Interviewer: The target is bacterial phosphoribosylformylglycinamidine synthase 2: MKNDYSIGLTKISVPPTLLYSVIGKIRDVRKAVTMDAKRPKDLVYILGETRDELGGSEWFAQNGSVGSKVPQVNAKKAMKLYRALHRAITAGLVASCHDCSDGGLGVALAETAFAGGLGMHVDLKDVPYRGKKRNDYIMFSETASRFVVTIHPGNQRRFEKAMTGNVFAEIGFVSADGWFEVTGINGRLIVKDKINQLKEAWQKPLNF

The starting nanobody, numbered sequentially along its chain: EVQLVESGGGLVQAGGSLRLSCVASGIDIKYNWMAWYRQPPGNERDWVATIKPLGPSYADSVKGRFTVSRDNAKNTLYLQMNSLEPEDTATYYCWDFFNKIWGQGTLVTVSS

This is the structural model for those sequences.
Amino acid sequence: MKNDYSIGLTKISVPPTLLYSVIGKIRDVRKAVTMDAKRPKDLVYILGETRDELGGSEWFAQNGSVGSKVPQVNAKKAMKLYRALHRAITAGLVASCHDCSDGGLGVALAETAFAGGLGMHVDLKDVPYRGKKRNDYIMFSETASRFVVTIHPGNQRRFEKAMTGNVFAEIGFVSADGWFEVTGINGRLIVKDKINQLKEAWQKPLNF
Amino acid sequence: EVQLVESGGGLVQAGGSLRLSCVASGIDIKYNWMAWYRQPPGNERDWVATIKPLGPSYADSVKGRFTVSRDNAKNTLYLQMNSLEPEDTATYYCWDFFNKIWGQGTLVTVSS
Repeated sequence: MKNDYSIGLTKISVPPTLLYSVIGKIRDVRKAVTMDAKRPKDLVYILGETRDELGGSEWFAQNGSVGSKVPQVNAKKAMKLYRALHRAITAGLVASCHDCSDGGLGVALAETAFAGGLGMHVDLKDVPYRGKKRNDYIMFSETASRFVVTIHPGNQRRFEKAMTGNVFAEIGFVSADGWFEVTGINGRLIVKDKINQLKEAWQKPLNF
Repeated sequence: EVQLVESGGGLVQAGGSLRLSCVASGIDIKYNWMAWYRQPPGNERDWVATIKPLGPSYADSVKGRFTVSRDNAKNTLYLQMNSLEPEDTATYYCWDFFNKIWGQGTLVTVSS
């Protein structure tokens, strides 16, 4: 049953070229210093609720979604999340942390994985989501004030307690095999790529 | 070497119950994402349930009827299946997401 469910980027709802271009465009040349996945079996969390806030990003123009909702910020909810996350980090409960920015959850997950040189498995059914439930919306919505964090398994209970009152979910785990995999909302694998291939796409803007 | 061996399948009447077991060897499954899938005759393998370290999730078709659990002392994953329907007839497989290994499967037949 191996490889029969290997779905390259060209077989999913997100075009491979668009995914690679988004990763390349948001690369900060000064490198995020704490975002890298640390070790296999660490748990992957999303913090914050994802909504169908696609905005005017050119990225969704290929799917006919141009001109949908613009991302919005609820300052009170955002500050509540930031404070809880800051306390969790200060308490040593968080192994890595990466904010979701341009390119949404999908790019943040990929960057977390390849910065650590480790694979990852993510299940989109677990993502807290408000709006029309589609794989591409969940992966690439640019809803503000969200984070991808990784947690050593022994810290899970303390971390979830620290996040009480905020929207969060365990959505995946860090793997040892160098594959970045995403299972979609219907239970089918929609992304399977090697971390090296994703990293190469990320580095293209640096090699002009 | 990691092995997953399912057992507990059999013939059961509609409305009945059955408990499947998946015994793991060569790994400790305590912190792994583990799942049950099923393959109805002549069809593709469908997701049934996933268990994560702190909790489970279920396909809509089995919510409220099936319960996944694990016993860390026995290194064993369970699927308790209640209120069985003929549509639950399938070969049931255990899956370890981390090691990417399937069990051999155990057949469940639900007669009307």

Designer: All structures and effects of swaps here are computed predictions, not measurements.

Interviewer: In CDR3, the binder's K100 forms salt bridges with the target's D177 and E181. Would K100->L likely compromise its hold?

Designer: Yes, likely severely. The mutant has no reliable predicted placement, probably because leucine leaves those acidic side chains without a positive partner.

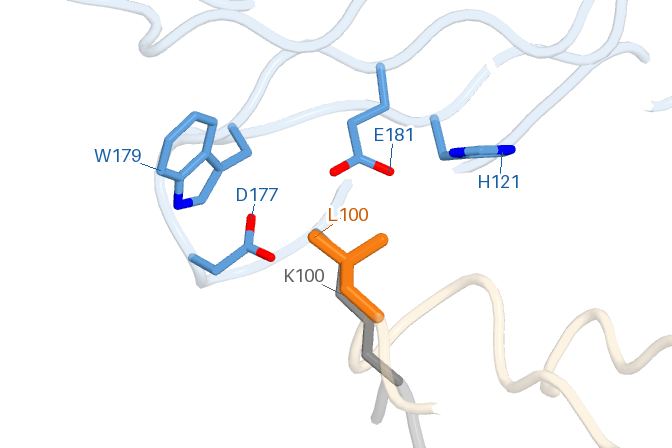
K100->L near the target's H121, D177, W179 and E181, with the old side chain gray, the new one orange and target residues blue. Here and below, any dashes link polar atoms that lie close in one sampled model; some don't hold up in repeat predictions, and the text doesn't count them.

Interviewer: The binder's L54, in CDR2, rests against the target's Q156 and R157. Is L54->E a predicted gain, loss or neutral?

Designer: A loss. The glutamate touches the target's E170 and lies near E160, so like charges probably repel.

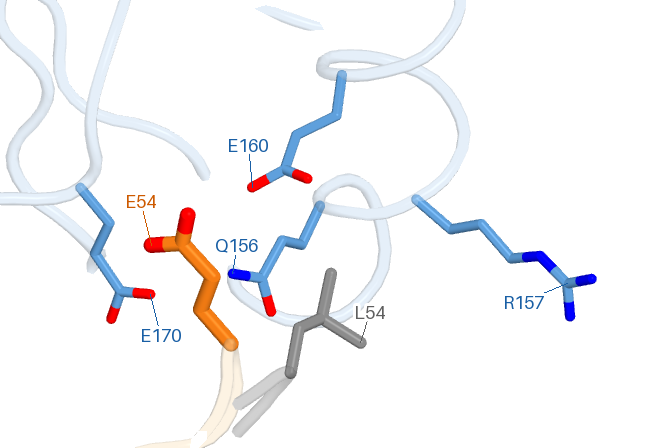
L54->E with the target's Q156, R157, E160 and E170.

Interviewer: Real talk, is L54->I at that same spot bad news for binding?

Designer: No, the prediction is neutral. Isoleucine leans on the target's E170, which the binder's W33 stops resting against, and the binder's K52 gains a salt bridge to the target's D123. An uncharged substitute seems tolerable.

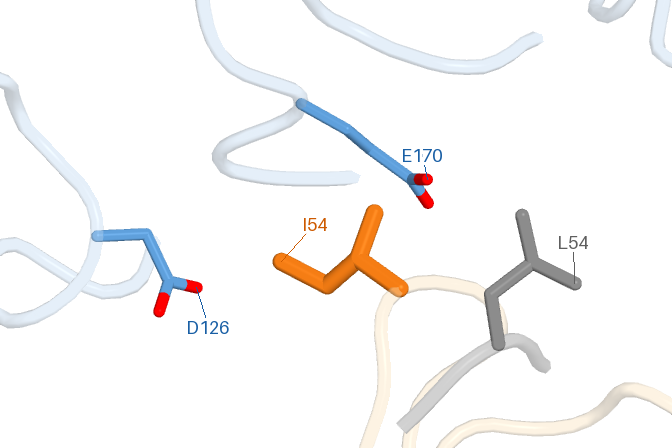
L54->I with the target's D126 and E170, the old binder laid onto the new pose.

Interviewer: Next door, the binder's P53 only grazes the target's Q156 and E170. Would P53->W likely weaken the hold?

Designer: Unlikely; it probably stays about the same. Tryptophan settles against Q156, so there seems to be room for bulk but little reward.

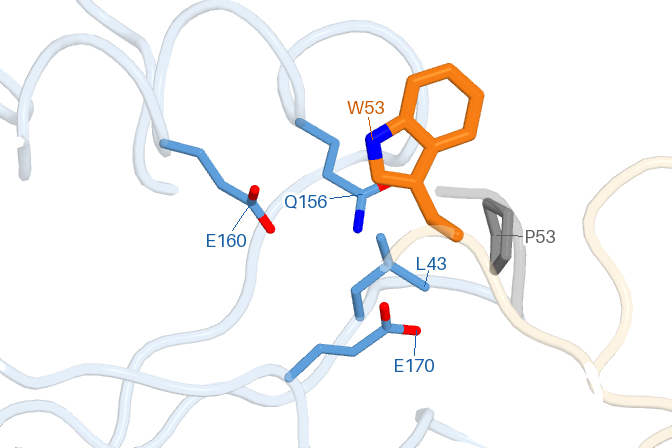
P53->W with the target's L43, Q156, E160 and E170.

Interviewer: In CDR1, the binder's D28 just brushes the target's K41. How would you label D28->V?

Designer: Neutral, as modelled. Valine makes no lasting target contact, suggesting the aspartate's charge contributes little.

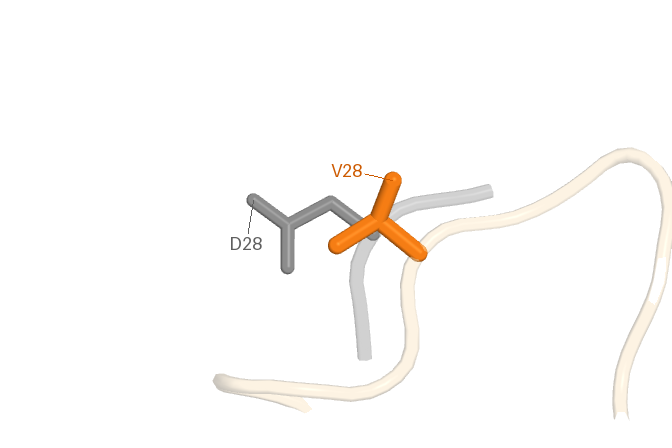
D28->V, with no target residue close enough to draw.

Interviewer: The binder's K52, in CDR2, has a salt bridge to the target's D126. Is K52->G bad news?

Designer: Yes, predicted binding suffers badly, and no dependable pose emerges. Glycine has no side chain to reach D126 and may also loosen the loop.

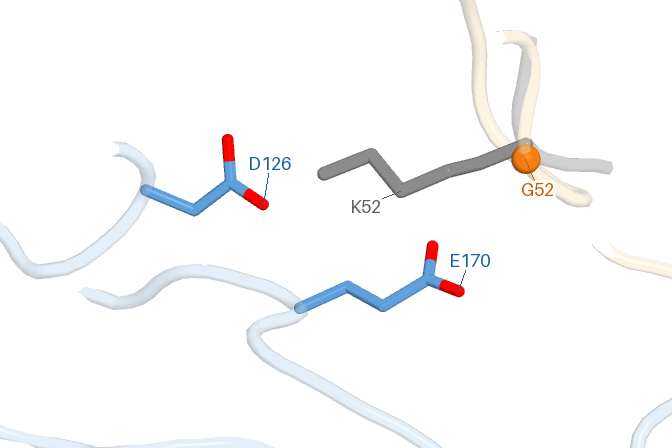
K52->G with the target's D126 and E170, the mutant laid onto the earlier design's pose.

Interviewer: The binder's F97, in CDR3, lies against the target's H121 and F173. Would F97->E likely compromise the hold?

Designer: Yes, it likely would. Glutamate hydrogen-bonds to H121 and still touches F173, but that presumably doesn't repay the cost of putting a charge against a nonpolar ring.

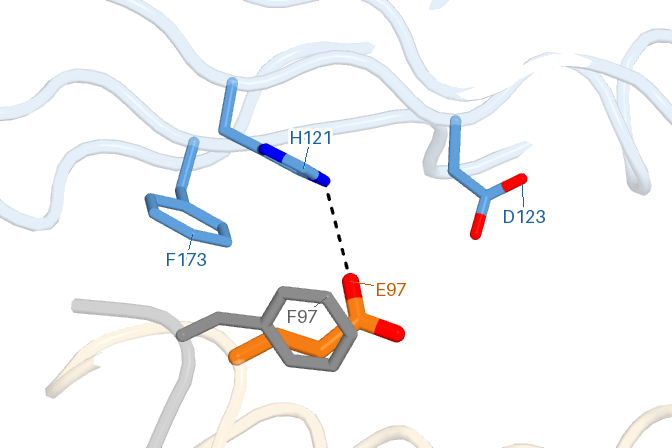
F97->E with the target's H121, D123 and F173.

Interviewer: The binder's N99, also in CDR3, has no consistent target contact. Gain, loss or neutral for N99->Y?

Designer: A predicted gain, and this mutant becomes the running best. Tyrosine hydrogen-bonds to the target's K41, while the binder's P53 and L54 pick up the target's L43 and E160, respectively. The longer side chain probably helps by reaching surface that asparagine misses.

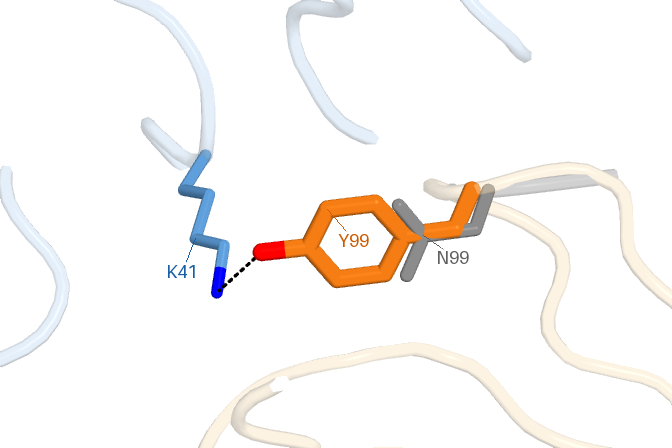
N99->Y with the target's K41.

Interviewer: The binder's neighboring F98 nestles among the target's P40, K41, F173 and S175. Does F98->Y spell trouble?

Designer: No, predicted binding holds level, so F98 stays. Tyrosine keeps those contacts, presumably because the ring survives. Elsewhere, the binder's E44 gains a salt bridge to the target's R188, and its K52 a hydrogen bond to the target's E170 backbone. The binder's W33 loses touch with the target's H121, and its Y99 loses the hydrogen bond to K41.

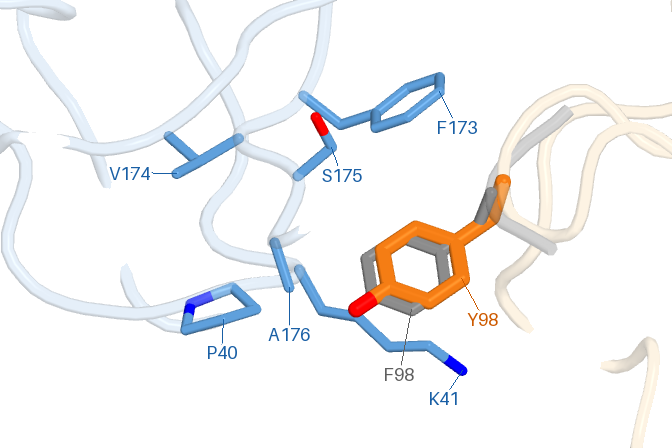
F98->Y with the target's P40, K41, F173, V174, S175 and A176.

Interviewer: Back to the binder's F97, against the target's H121 and F173. Would F97->L likely loosen the hold?

Designer: Unlikely; it would probably tighten, and the swap joins N99->Y in the running best. Leucine keeps only F173. The binder's K52 now touches the target's E170 and hydrogen-bonds to its backbone, and the binder's L54 meets the target's R157, though W33's contact with H121 and Y99's hydrogen bond go. A smaller side chain that stays nonpolar may let the loops seat better.

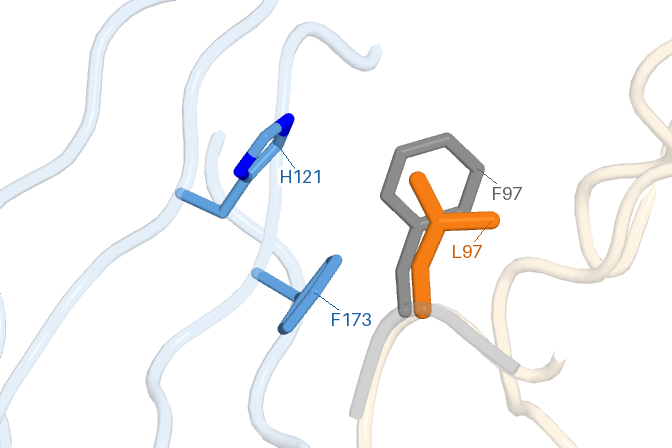
F97->L with the target's H121 and F173.

Interviewer: The binder's P56, in CDR2, stays largely clear of the target. What label does P56->A get?

Designer: A gain in the prediction, so it is carried into the running best. Alanine makes no regular contact either, so contacts don't explain this. Removing proline might relax the backbone.

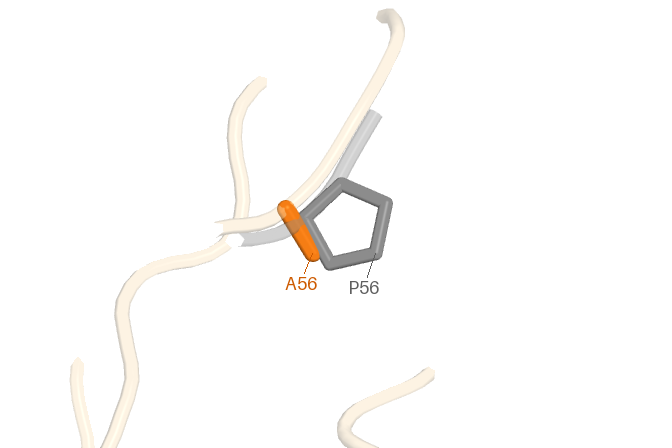
P56->A, with no target residue near enough to show.

Interviewer: In CDR1, the binder's Y31 leans on the target's P153. Honestly, is Y31->F bad news?

Designer: No, it's expected to be neutral, and Y31 stays. Phenylalanine keeps that contact, and the binder's Y99 regains its hydrogen bond to the target's K41. The hydroxyl at 31 looks dispensable.

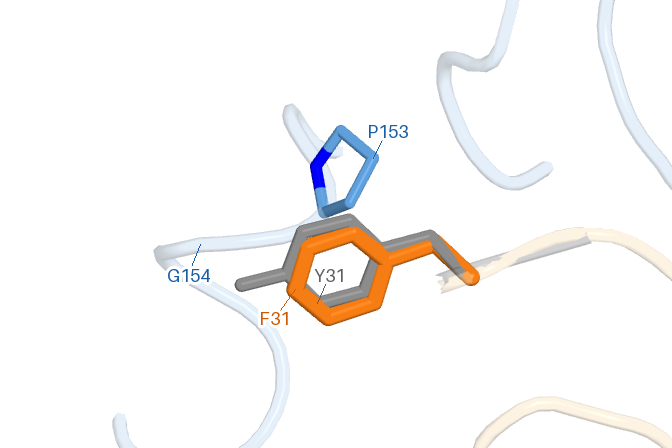
Y31->F with the target's P153 and G154.

Interviewer: In the running best, Y99 lies along the target's K41. Would Y99->R likely compromise the hold?

Designer: Yes, probably. Arginine finds no stable contact, although the binder's L97 now touches the target's H121. The swap removes a ring from the lysine and brings a positive charge that it may repel.

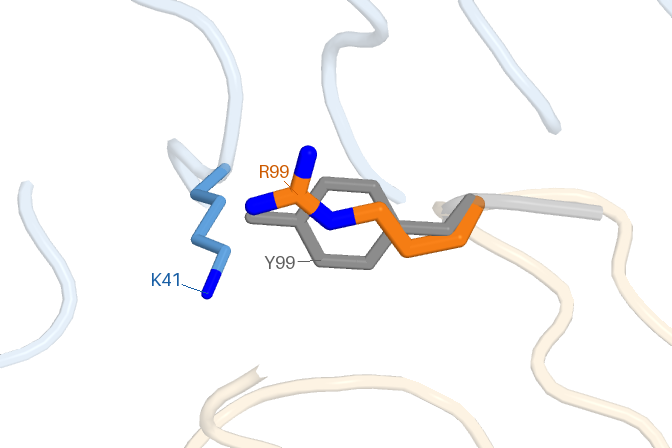
Y99->R with the target's K41.

Interviewer: Return to the binder's F98, amid the target's P40, K41, F173 and S175. Gain, loss or neutral for F98->I?

Designer: A large predicted loss. Isoleucine keeps only K41 and F173. The binder's L97 gains the target's H121, but K41 loses both its contact with the binder's Y99 and a hydrogen bond from the binder's D28 backbone. Since tyrosine is tolerated, this site seems to need a broad, flat ring.

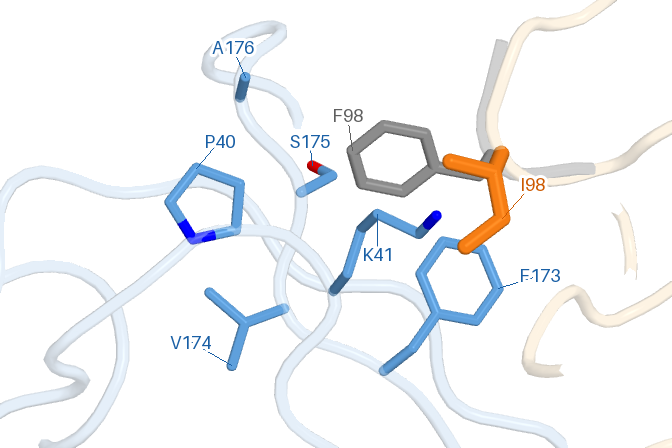
F98->I with the target's P40, K41, F173, V174, S175 and A176.

Interviewer: The binder's K52 now pairs with the target's D126, touches E170 and hydrogen-bonds to its backbone. Is K52->Q bad news?

Designer: No, it's neutral in the prediction, and K52 stays. Glutamine hydrogen-bonds to D126 and still touches E170. Set beside glycine in the earlier design, this suggests reach and hydrogen bonding matter more than charge.

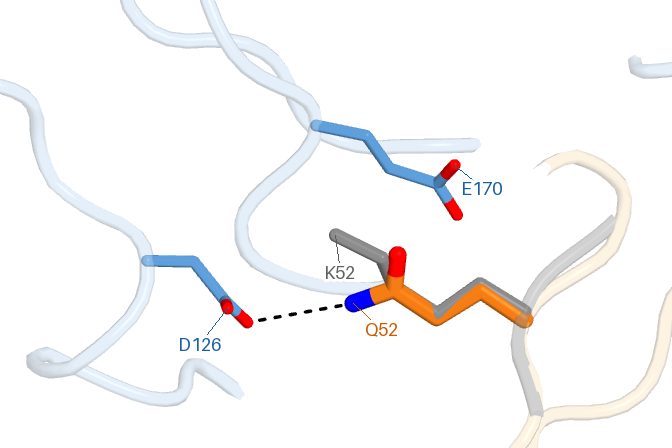
K52->Q with the target's D126 and E170.

Interviewer: Which design comes out best overall?

Designer: The one combining N99->Y, F97->L and P56->A. It has a confidently modelled interface and is predicted to bind far better than the start: EVQLVESGGGLVQAGGSLRLSCVASGIDIKYNWMAWYRQPPGNERDWVATIKPLGASYADSVKGRFTVSRDNAKNTLYLQMNSLEPEDTATYYCWDLFYKIWGQGTLVTVSS

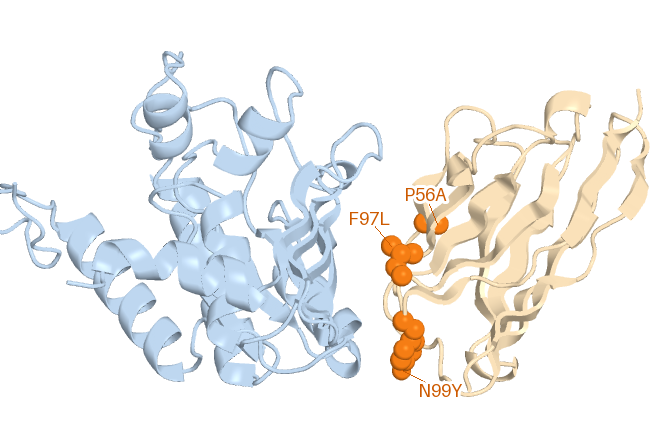
The whole final complex, target pale blue and binder pale orange, with side chains that differ from the start as orange spheres.

Interviewer: What does this target want from a binder?

Designer: In CDR3, the predictions favor lysine at 100 facing the target's D177 and E181, an aromatic ring at 98 among P40, K41, F173 and S175, tyrosine at 99 along K41, and leucine at 97 against F173. In CDR2, they favor a long hydrogen-bond donor at 52 reaching the target's D126, an uncharged side chain at 54, and alanine over proline at 56.

In CDR1, either tyrosine or phenylalanine at 31 suits the target's P153. The binder's W33 spans the target's D123 and E170 through F173, and its N32 hydrogen-bonds to K41, but neither is varied here.

The predictions argue against glutamate at 54 or 97, arginine at 99, and above all leucine at 100, glycine at 52 or isoleucine at 98.